Designing a minibinder against a Bacteroidota DUF2141 domain-containing protein

Target sequence: MKQVVFVMMLGLMLVQSTMGQKKLEIVVSDLISDNGKVKLELRNNLDSVVRSFDLTIEHKVSRVKLDLLPLGTYFINYFHDANNNKKFDTNFLGIPQEGYGFSNNPEAKFGPPPMEKLLFKVGSDTTIVLKTYYW

Starting binder sequence: MSKEEERQMVEEKLREVRRIKRILFAEVKRLKKEAPGSEELRETRAILHIAIGQDLHLYMMLPFN

Predicted starting complex, target first:
């Protein structure tokens, strides 16, 4: 009887430890080439960096899977570092020459949207497909 | 230049670009109402387009610095 209660307690503790973390797949689409890398940041709703990635590109798509992601609210920004110089390149006027994007796929016609428009919730295992824009 | 100094310089530039962007955006709205099709509207929109691009560039530099 005490052994059964102990095993049930252990089972409940194991369930508890796995319920607060989820898998997130991020798919960056609509890249114009496979050259270079995608530089991507995942941030929480307190604007703290959770993860940063330098992703390879295959067939104009970059993919990354995250496991053990705490339940919560996040946002993403990224750019296509097409010449692999680790910078978001511009011309001499400061106009972007490389692809970029944000969570929730805003066109960003008037500049970077405020964070509240970028937030998405991770409440279950989730796949996010991002659209790349070019200036 | 240290990383913190670089970040502060980018942040200062970003604030200035956003100030200019807001002024230009308001001016474009005024000209669309008061002078549609004007050369002034066309020129102001071109400058606004540059300011928006600079905003995007500086924003992306902050997360990766």
């Amino acid at each position: 009887m005490k052994q059964v209660v102990f095993v049930m307690m252990l089972g409940l503790m194991l369930v508890q430890s796995t319920m607060g973390q989820k898998k997130l797949e991020i798919v960056v689409s609509d890249l114009i080439s496979d050259n270079g890398k995608v530089k991507l940041e995942l941030r929480n709703n307190l604007d703290s960096v959770v993860r940063s990635f330098d992703l390879t590109i295959e067939h104009k798509v970059s993919r990354v899977k995250l496991d053990l992601l705490p339940l919560g609210t996040y946002f993403i920004n990224y750019f296509h570092d097409a010449n692999n110089n680790k910078k978001f390149d511009t011309n001499f006027l400061g106009i972007p020459q490389e692809g970029y994007g944000f969570s929730n796929n805003p066109e960003a016609k008037f500049g970077p949207p405020p964070m509240e428009k970028l937030l998405f919730k991770v409440g279950s295992d989730t796949t996010i497909v991002l659209k790349t824009y070019y200036w | 230049m240290s990383k913190e100094e670089e970040r502060q310089m980018v942040e200062e530039k970003l604030r200035e670009v956003r100030r200019i962007k807001r002024i230009l955006f308001a001016e474009v709205k005024r000209l669309k109402k008061e002078a549609p099709g004007s050369e002034e509207l066309r020129e102001t929109r071109a400058i606004l387009h540059i300011a928006i691009g600079q905003d995007l560039h500086l924003y992306m530099m902050l997360p990766f610095n």

All structures and changes in binding described here come from computation, and none has been measured.

1. How does the starting binder respond to R18→Y/Y59→Q/M60→L? Prediction: affinity falls sharply. In the parent, Y59 and M60 both rest on target N77 and F102, while R18 only grazes target P112. The variant cannot be placed reliably on the target. Losing an aromatic ring and a long, flexible side chain together may undermine that patch, but the substitutions cannot be judged separately.

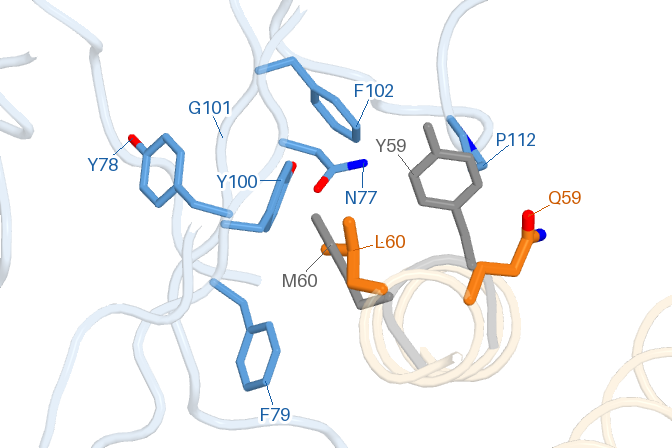
M60→L and Y59→Q near target N77, Y78, F102 and P112, with old side chains in gray, new ones in orange and target residues in blue. Throughout, dashed lines are the polar contacts of just the one model drawn; the text follows the consensus of the predictions, so the two can differ.

2. What does P63→R do near the end of the binder's second helix? Prediction: affinity rises. Proline lies against target R43 and N77. Arginine forms a salt bridge with target D47 and gains a hydrogen bond to R43 involving the backbone, which together seem to outweigh the nearness of R43's positive charge. This variant becomes the parent.

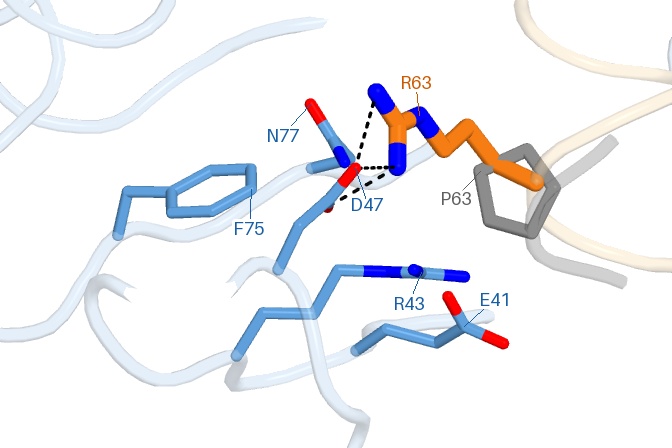
P63→R with target E41, R43, D47 and N77.

3. What follows from G53→A in the second helix? Prediction: binding stays about level. Glycine hardly reaches the target, whereas alanine's methyl group meets target I95 and W135. Binder I50 loses its contact with I95, perhaps cancelling the gain. The parent is unchanged.

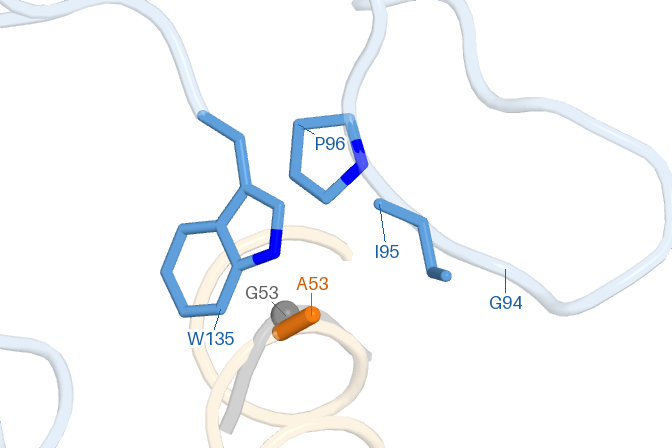
G53→A with target G94, I95, P96 and W135.

4. How does Y59→W compare with the parent? Prediction: affinity is essentially unchanged. Tryptophan covers target N77, F102 and P112 as tyrosine does, but lacks its hydrogen bond to N77. Either large ring appears to suit the site, and the parent keeps tyrosine.

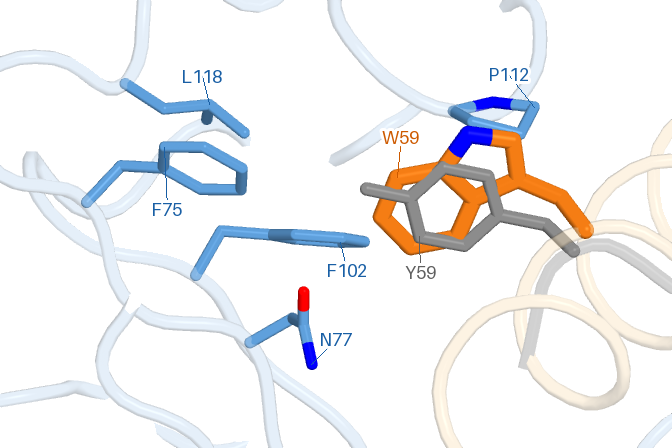
Y59→W with target N77, F102 and P112.

5. What happens with R18→L/I52→V/M60→Y/F64→K? Prediction: affinity drops steeply, and no dependable binding pose emerges. The parent's I52 sits against target F110 and W135, M60 against F88 and F102, and F64 across strand residues including L40 and F79. Putting a charge in place of that ring is one plausible cause among several.

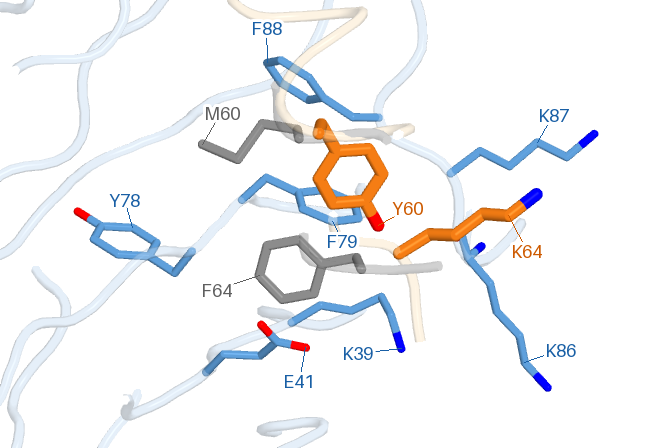
F64→K and M60→Y laid onto the parent's pose, near target K39, E41, F79 and F88.

6. What is the effect of R18→A/Y59→H/F64→W? Prediction: the combination greatly diminishes binding. Binder H59 touches target P112 but gives up tyrosine's contacts with N77 and F102. W64 keeps phenylalanine's partners, and binder position 18 has little contact in either form. The smaller, more polar ring at 59 is therefore a suspect, though it is not tested alone.

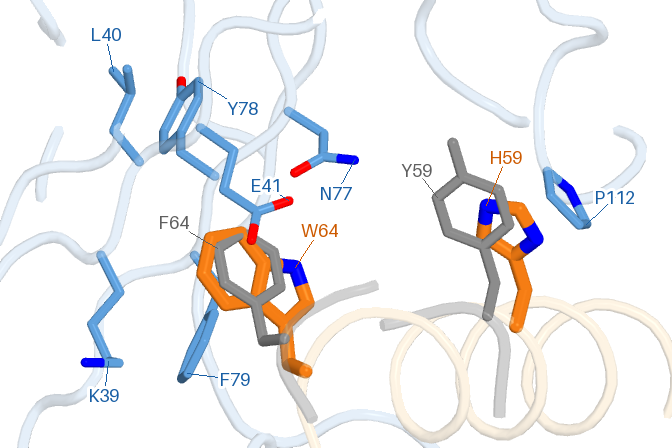
F64→W and Y59→H with target L40, N77, F79 and P112.

7. How does G53→A/M61→E/F64→L fare? Prediction: this set boosts binding. Binder M61 has no lasting target contact, but E61 hydrogen-bonds to the backbone of target F88, as binder H57 now does too. L64 retains most of phenylalanine's contacts, and A53 again meets target I95 and W135. Better anchoring of the F88 loop may explain the gain, although no substitution can claim it alone. All three pass into the new parent.

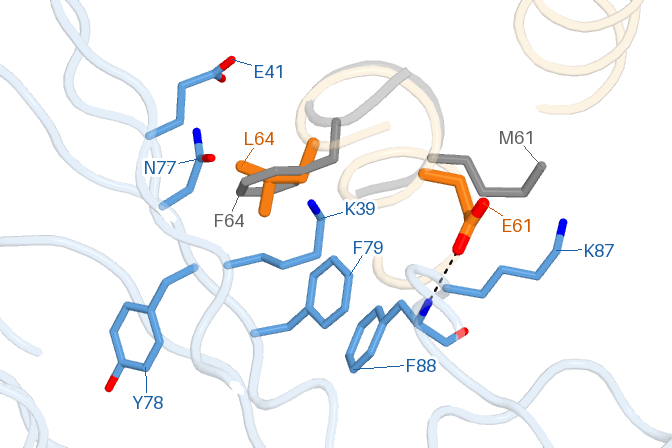
F64→L and M61→E with target E41, F79, K87 and F88.

8. What comes of K21→E/I50→L/A53→L? Prediction: affinity falls a long way. Reversing the charge at 21, in the binder's first helix, removes a hydrogen bond to the backbone of target F110. Binder L53 trades target I95 for P96, while L50 remains peripheral. Binder H49 and Q54 also lose their hydrogen bonds to target W135 and L93, suggesting that the bulkier 53 may push the helix away.

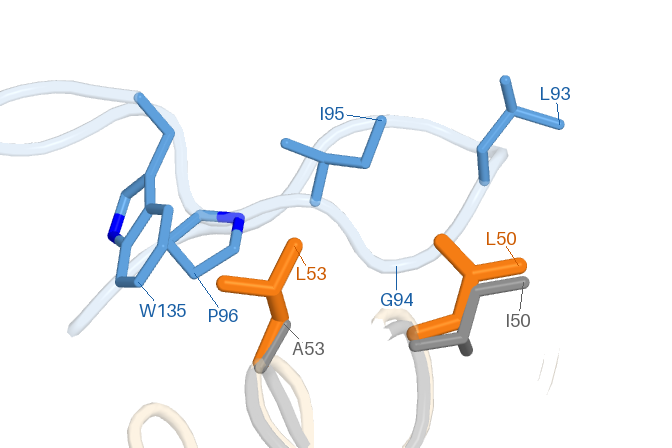
A53→L and I50→L with target L93, I95, P96 and W135.

9. Where does Q54→E/H57→N/M60→I/R63→F leave the binder? Prediction: affinity is much lower. E54 cannot donate glutamine's side-chain hydrogen bond and loses hold of target L93 and G94. N57 bonds to the backbone of target G94 instead of F88, I60 no longer reaches target F102, and F63 forfeits the salt bridge with target D47. The damage may be spread across these sites.

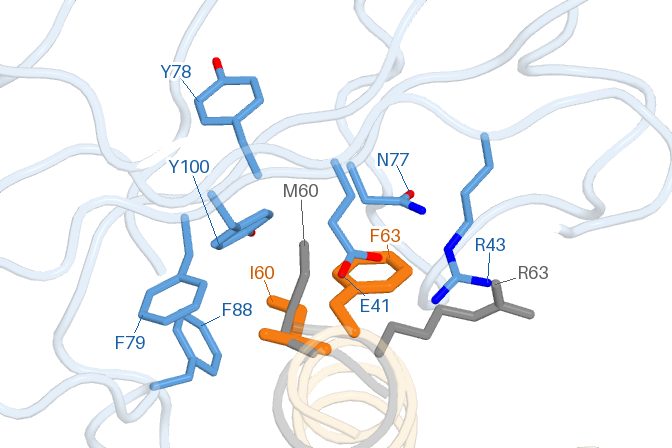
M60→I and R63→F with target E41, R43, F79 and F88.

10. What does the binder make of E43→R/Y59→W/L64→F/N65→L? Prediction: affinity rises. The restored F64 adds contact with target K39 but loses N77 and Y78, and W59 covers the same patch as tyrosine. Binder R43 and L65 make no persistent target contact. Elsewhere, binder E6 gains a salt bridge with target K87, and M60 and E61 settle against target F79 and F88, respectively. The contacts do not single out a cause, and all four substitutions are carried forward.

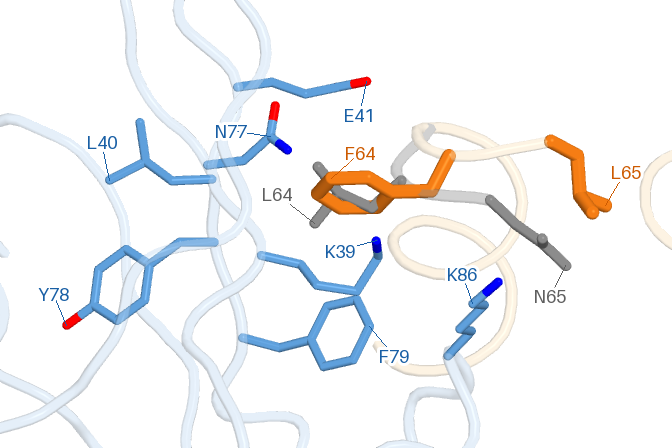
L64→F and N65→L with target K39, L40, E41, F79 and K86.

11. What does F64→S do by itself? Prediction: it strongly diminishes binding. Phenylalanine spreads over target K39, L40, E41 and F79, whereas small, polar serine makes no stable contact. Binder E6 and E61 also lose their polar links to target K87 and F88. This lone substitution implies that a sizeable hydrophobic side chain at 64 anchors the end of the helix.

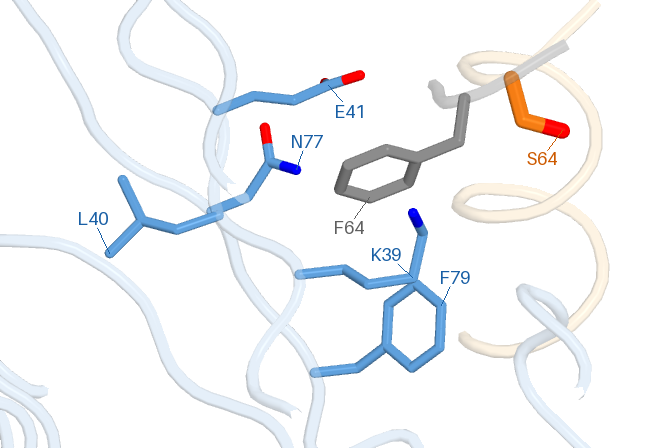
F64→S with target K39, L40, E41 and F79.

12. How does I50→Y/D55→L/W59→F/M60→L perform? Prediction: affinity falls. Binder Y50 gains packing on target L93 and I95 and a hydrogen bond to the L93 backbone, but binder Q54 loses its own bond there. L55 draws back from target P112, F59 and L60 both leave target N77, and L60 also leaves Y78 and F79. The gains at the edge seem not to repay thinner packing at the centre.

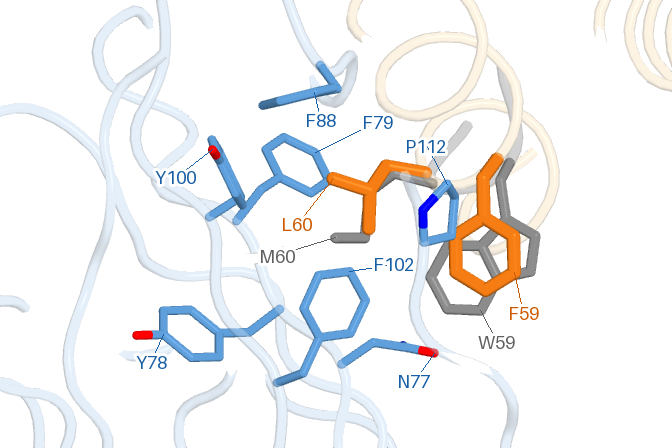
M60→L and W59→F with target N77, F79, F88 and F102.

13. What results from H49→Y/L56→F/E61→D? Prediction: these substitutions diminish binding. Binder Y49 preserves histidine's hydrogen bond to target W135, and F56 touches more of the pocket around target Y100 and F102 than leucine does. However, the shorter D61 loses its bond to target F88, and binder K21 loses its bond to target F110. Wider contact at one position does not ensure a better fit overall.

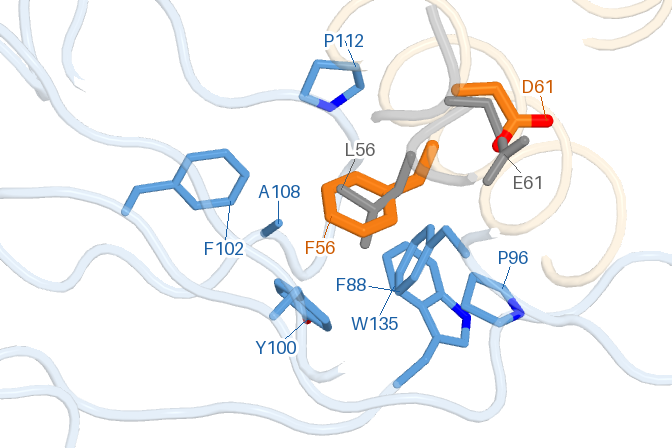
L56→F and E61→D with target F88, Y100, F102 and W135.

14. How much does I50→V matter? Prediction: affinity barely moves. Both side chains only brush target L93 and I95, so removing a methyl group probably costs little. The parent retains isoleucine.

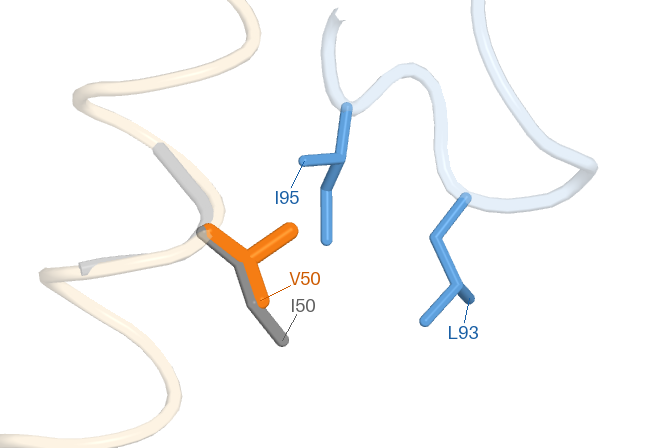
I50→V with target L93 and I95.

15. What changes with F25→M/A51→V/R63→Q? Prediction: binding remains comparable. Binder positions 25 and 51 lack steady target contacts before and after. Q63 gives up the salt bridge with target D47, but also avoids the charge repulsion with target R43 and adds a hydrogen bond to it. These effects may balance, and the parent stands.

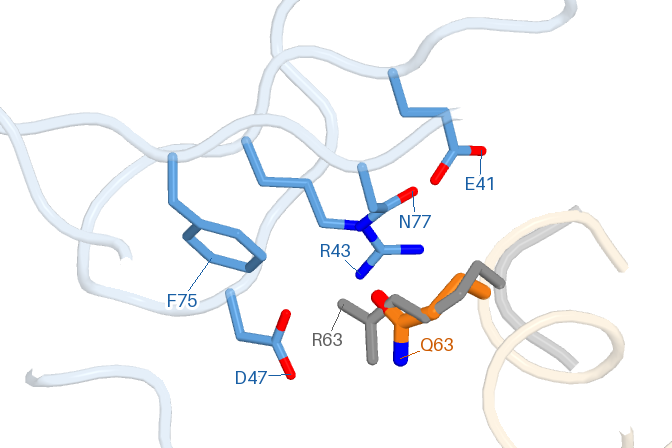
R63→Q with target R43, D47 and N77.

16. How does the parent take A53→G/E61→Q/R63→P? Prediction: affinity declines sharply. G53 loses alanine's packing on target I95 and W135, Q61 drops the bond to target F88, and P63 loses the polar links to target R43 and D47. The return to proline probably contributes, given variant 2, but it does not act alone here.

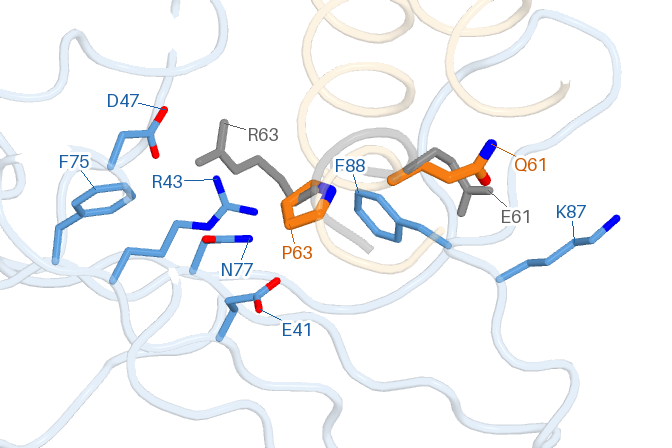
R63→P and E61→Q with target R43, D47, K87 and F88.

17. What is the outcome of A53→F/L56→W/M60→V/F64→S? Prediction: binding is greatly diminished. The binder shifts, with F53 meeting target G111 and P112 instead of I95 and W135. W56 also leaves W135, V60 falls short of target F102, and S64 makes only glancing contacts. Serine is already costly alone, and crowding at 53 and 56 may add to the loss.

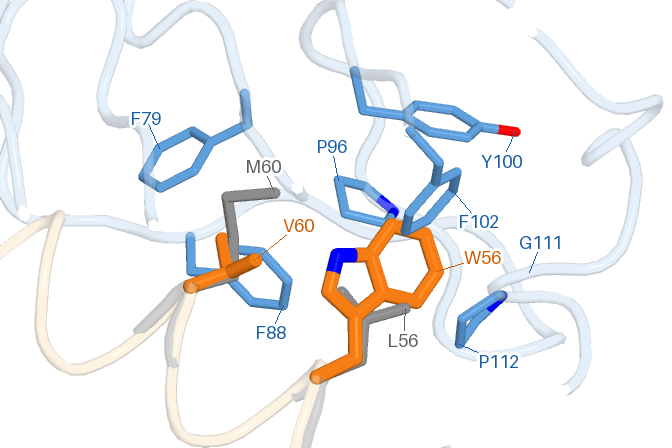
L56→W and M60→V, with the old binder laid onto the new pose, near target F88, Y100, F102 and P112.

18. What does E6→D/E61→L/F64→W bring? Prediction: affinity falls markedly. The shorter D6 loses the salt bridge with target K87, and nonpolar L61 loses the bond to target F88. W64 keeps phenylalanine's contacts, yet binder Q54 detaches from target L93 and G94. A looser hold on these target loops is a plausible explanation.

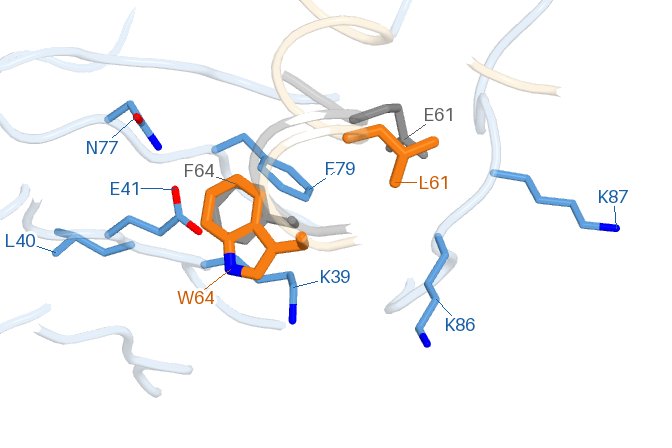
F64→W and E61→L with target L40, E41, F79 and K87.

19. How does R18→H/A53→I/L56→K/E61→D turn out? Prediction: affinity drops heavily, and the variant has no trustworthy pose. The parent's L56 nestles among target Y100, F102, P112 and W135, where a lysine charge would probably be poorly accommodated. Added bulk at binder 53 and a shorter acid at 61 may also contribute.

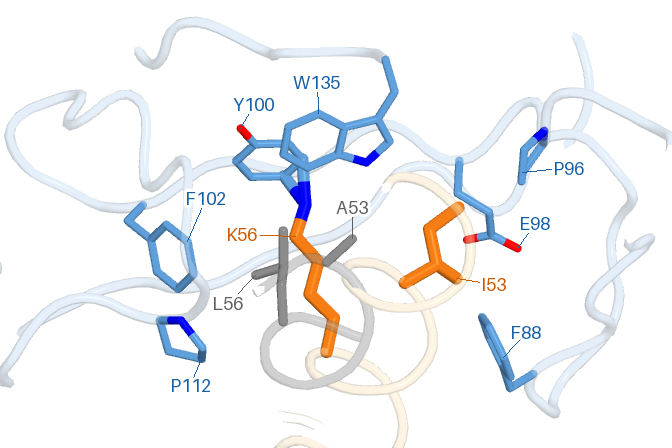
L56→K and A53→I with target Y100, F102, P112 and W135.

The best design is variant 10, which is predicted to bind far better than the start, with a confidently modelled interface. It differs from the start by E43→R/G53→A/Y59→W/M61→E/P63→R/N65→L.

Final binder sequence: MSKEEERQMVEEKLREVRRIKRILFAEVKRLKKEAPGSEELRRTRAILHIAIAQDLHLWMELRFL

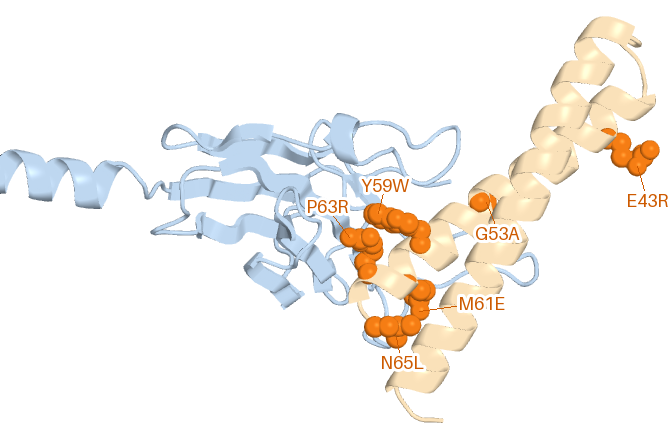
The whole final complex, with the target in pale blue, the binder in pale orange and side chains that differ from the start as orange spheres.

Against this target, the predictions favor a hydrophobic face on the binder's second helix. Binder L56 fills the pocket by target Y100 and F102, tyrosine or tryptophan at 59 covers N77 and P112, and flexible M60 reaches between F88 and F102. Position 64 needs a substantial hydrophobic group, phenylalanine or possibly leucine, against target L40 and F79. Binder I52 and a small residue at 53 fit beside target W135.

Around this core, the favored polar pairs are binder E6 with target K87, K21 with F110, H49 with W135, Q54 with L93, and H57 and E61 with F88. Arginine or glutamine suits binder 63, beside target R43.

The clearest things to avoid are serine at binder 64 and proline at 63, each compared through a single substitution. Bulk at 53, lysine at 56 or 64, tryptophan at 64, smaller residues at 59, and replacement of M60 or E61 all accompany predicted losses, but only in combinations, so those warnings are less certain.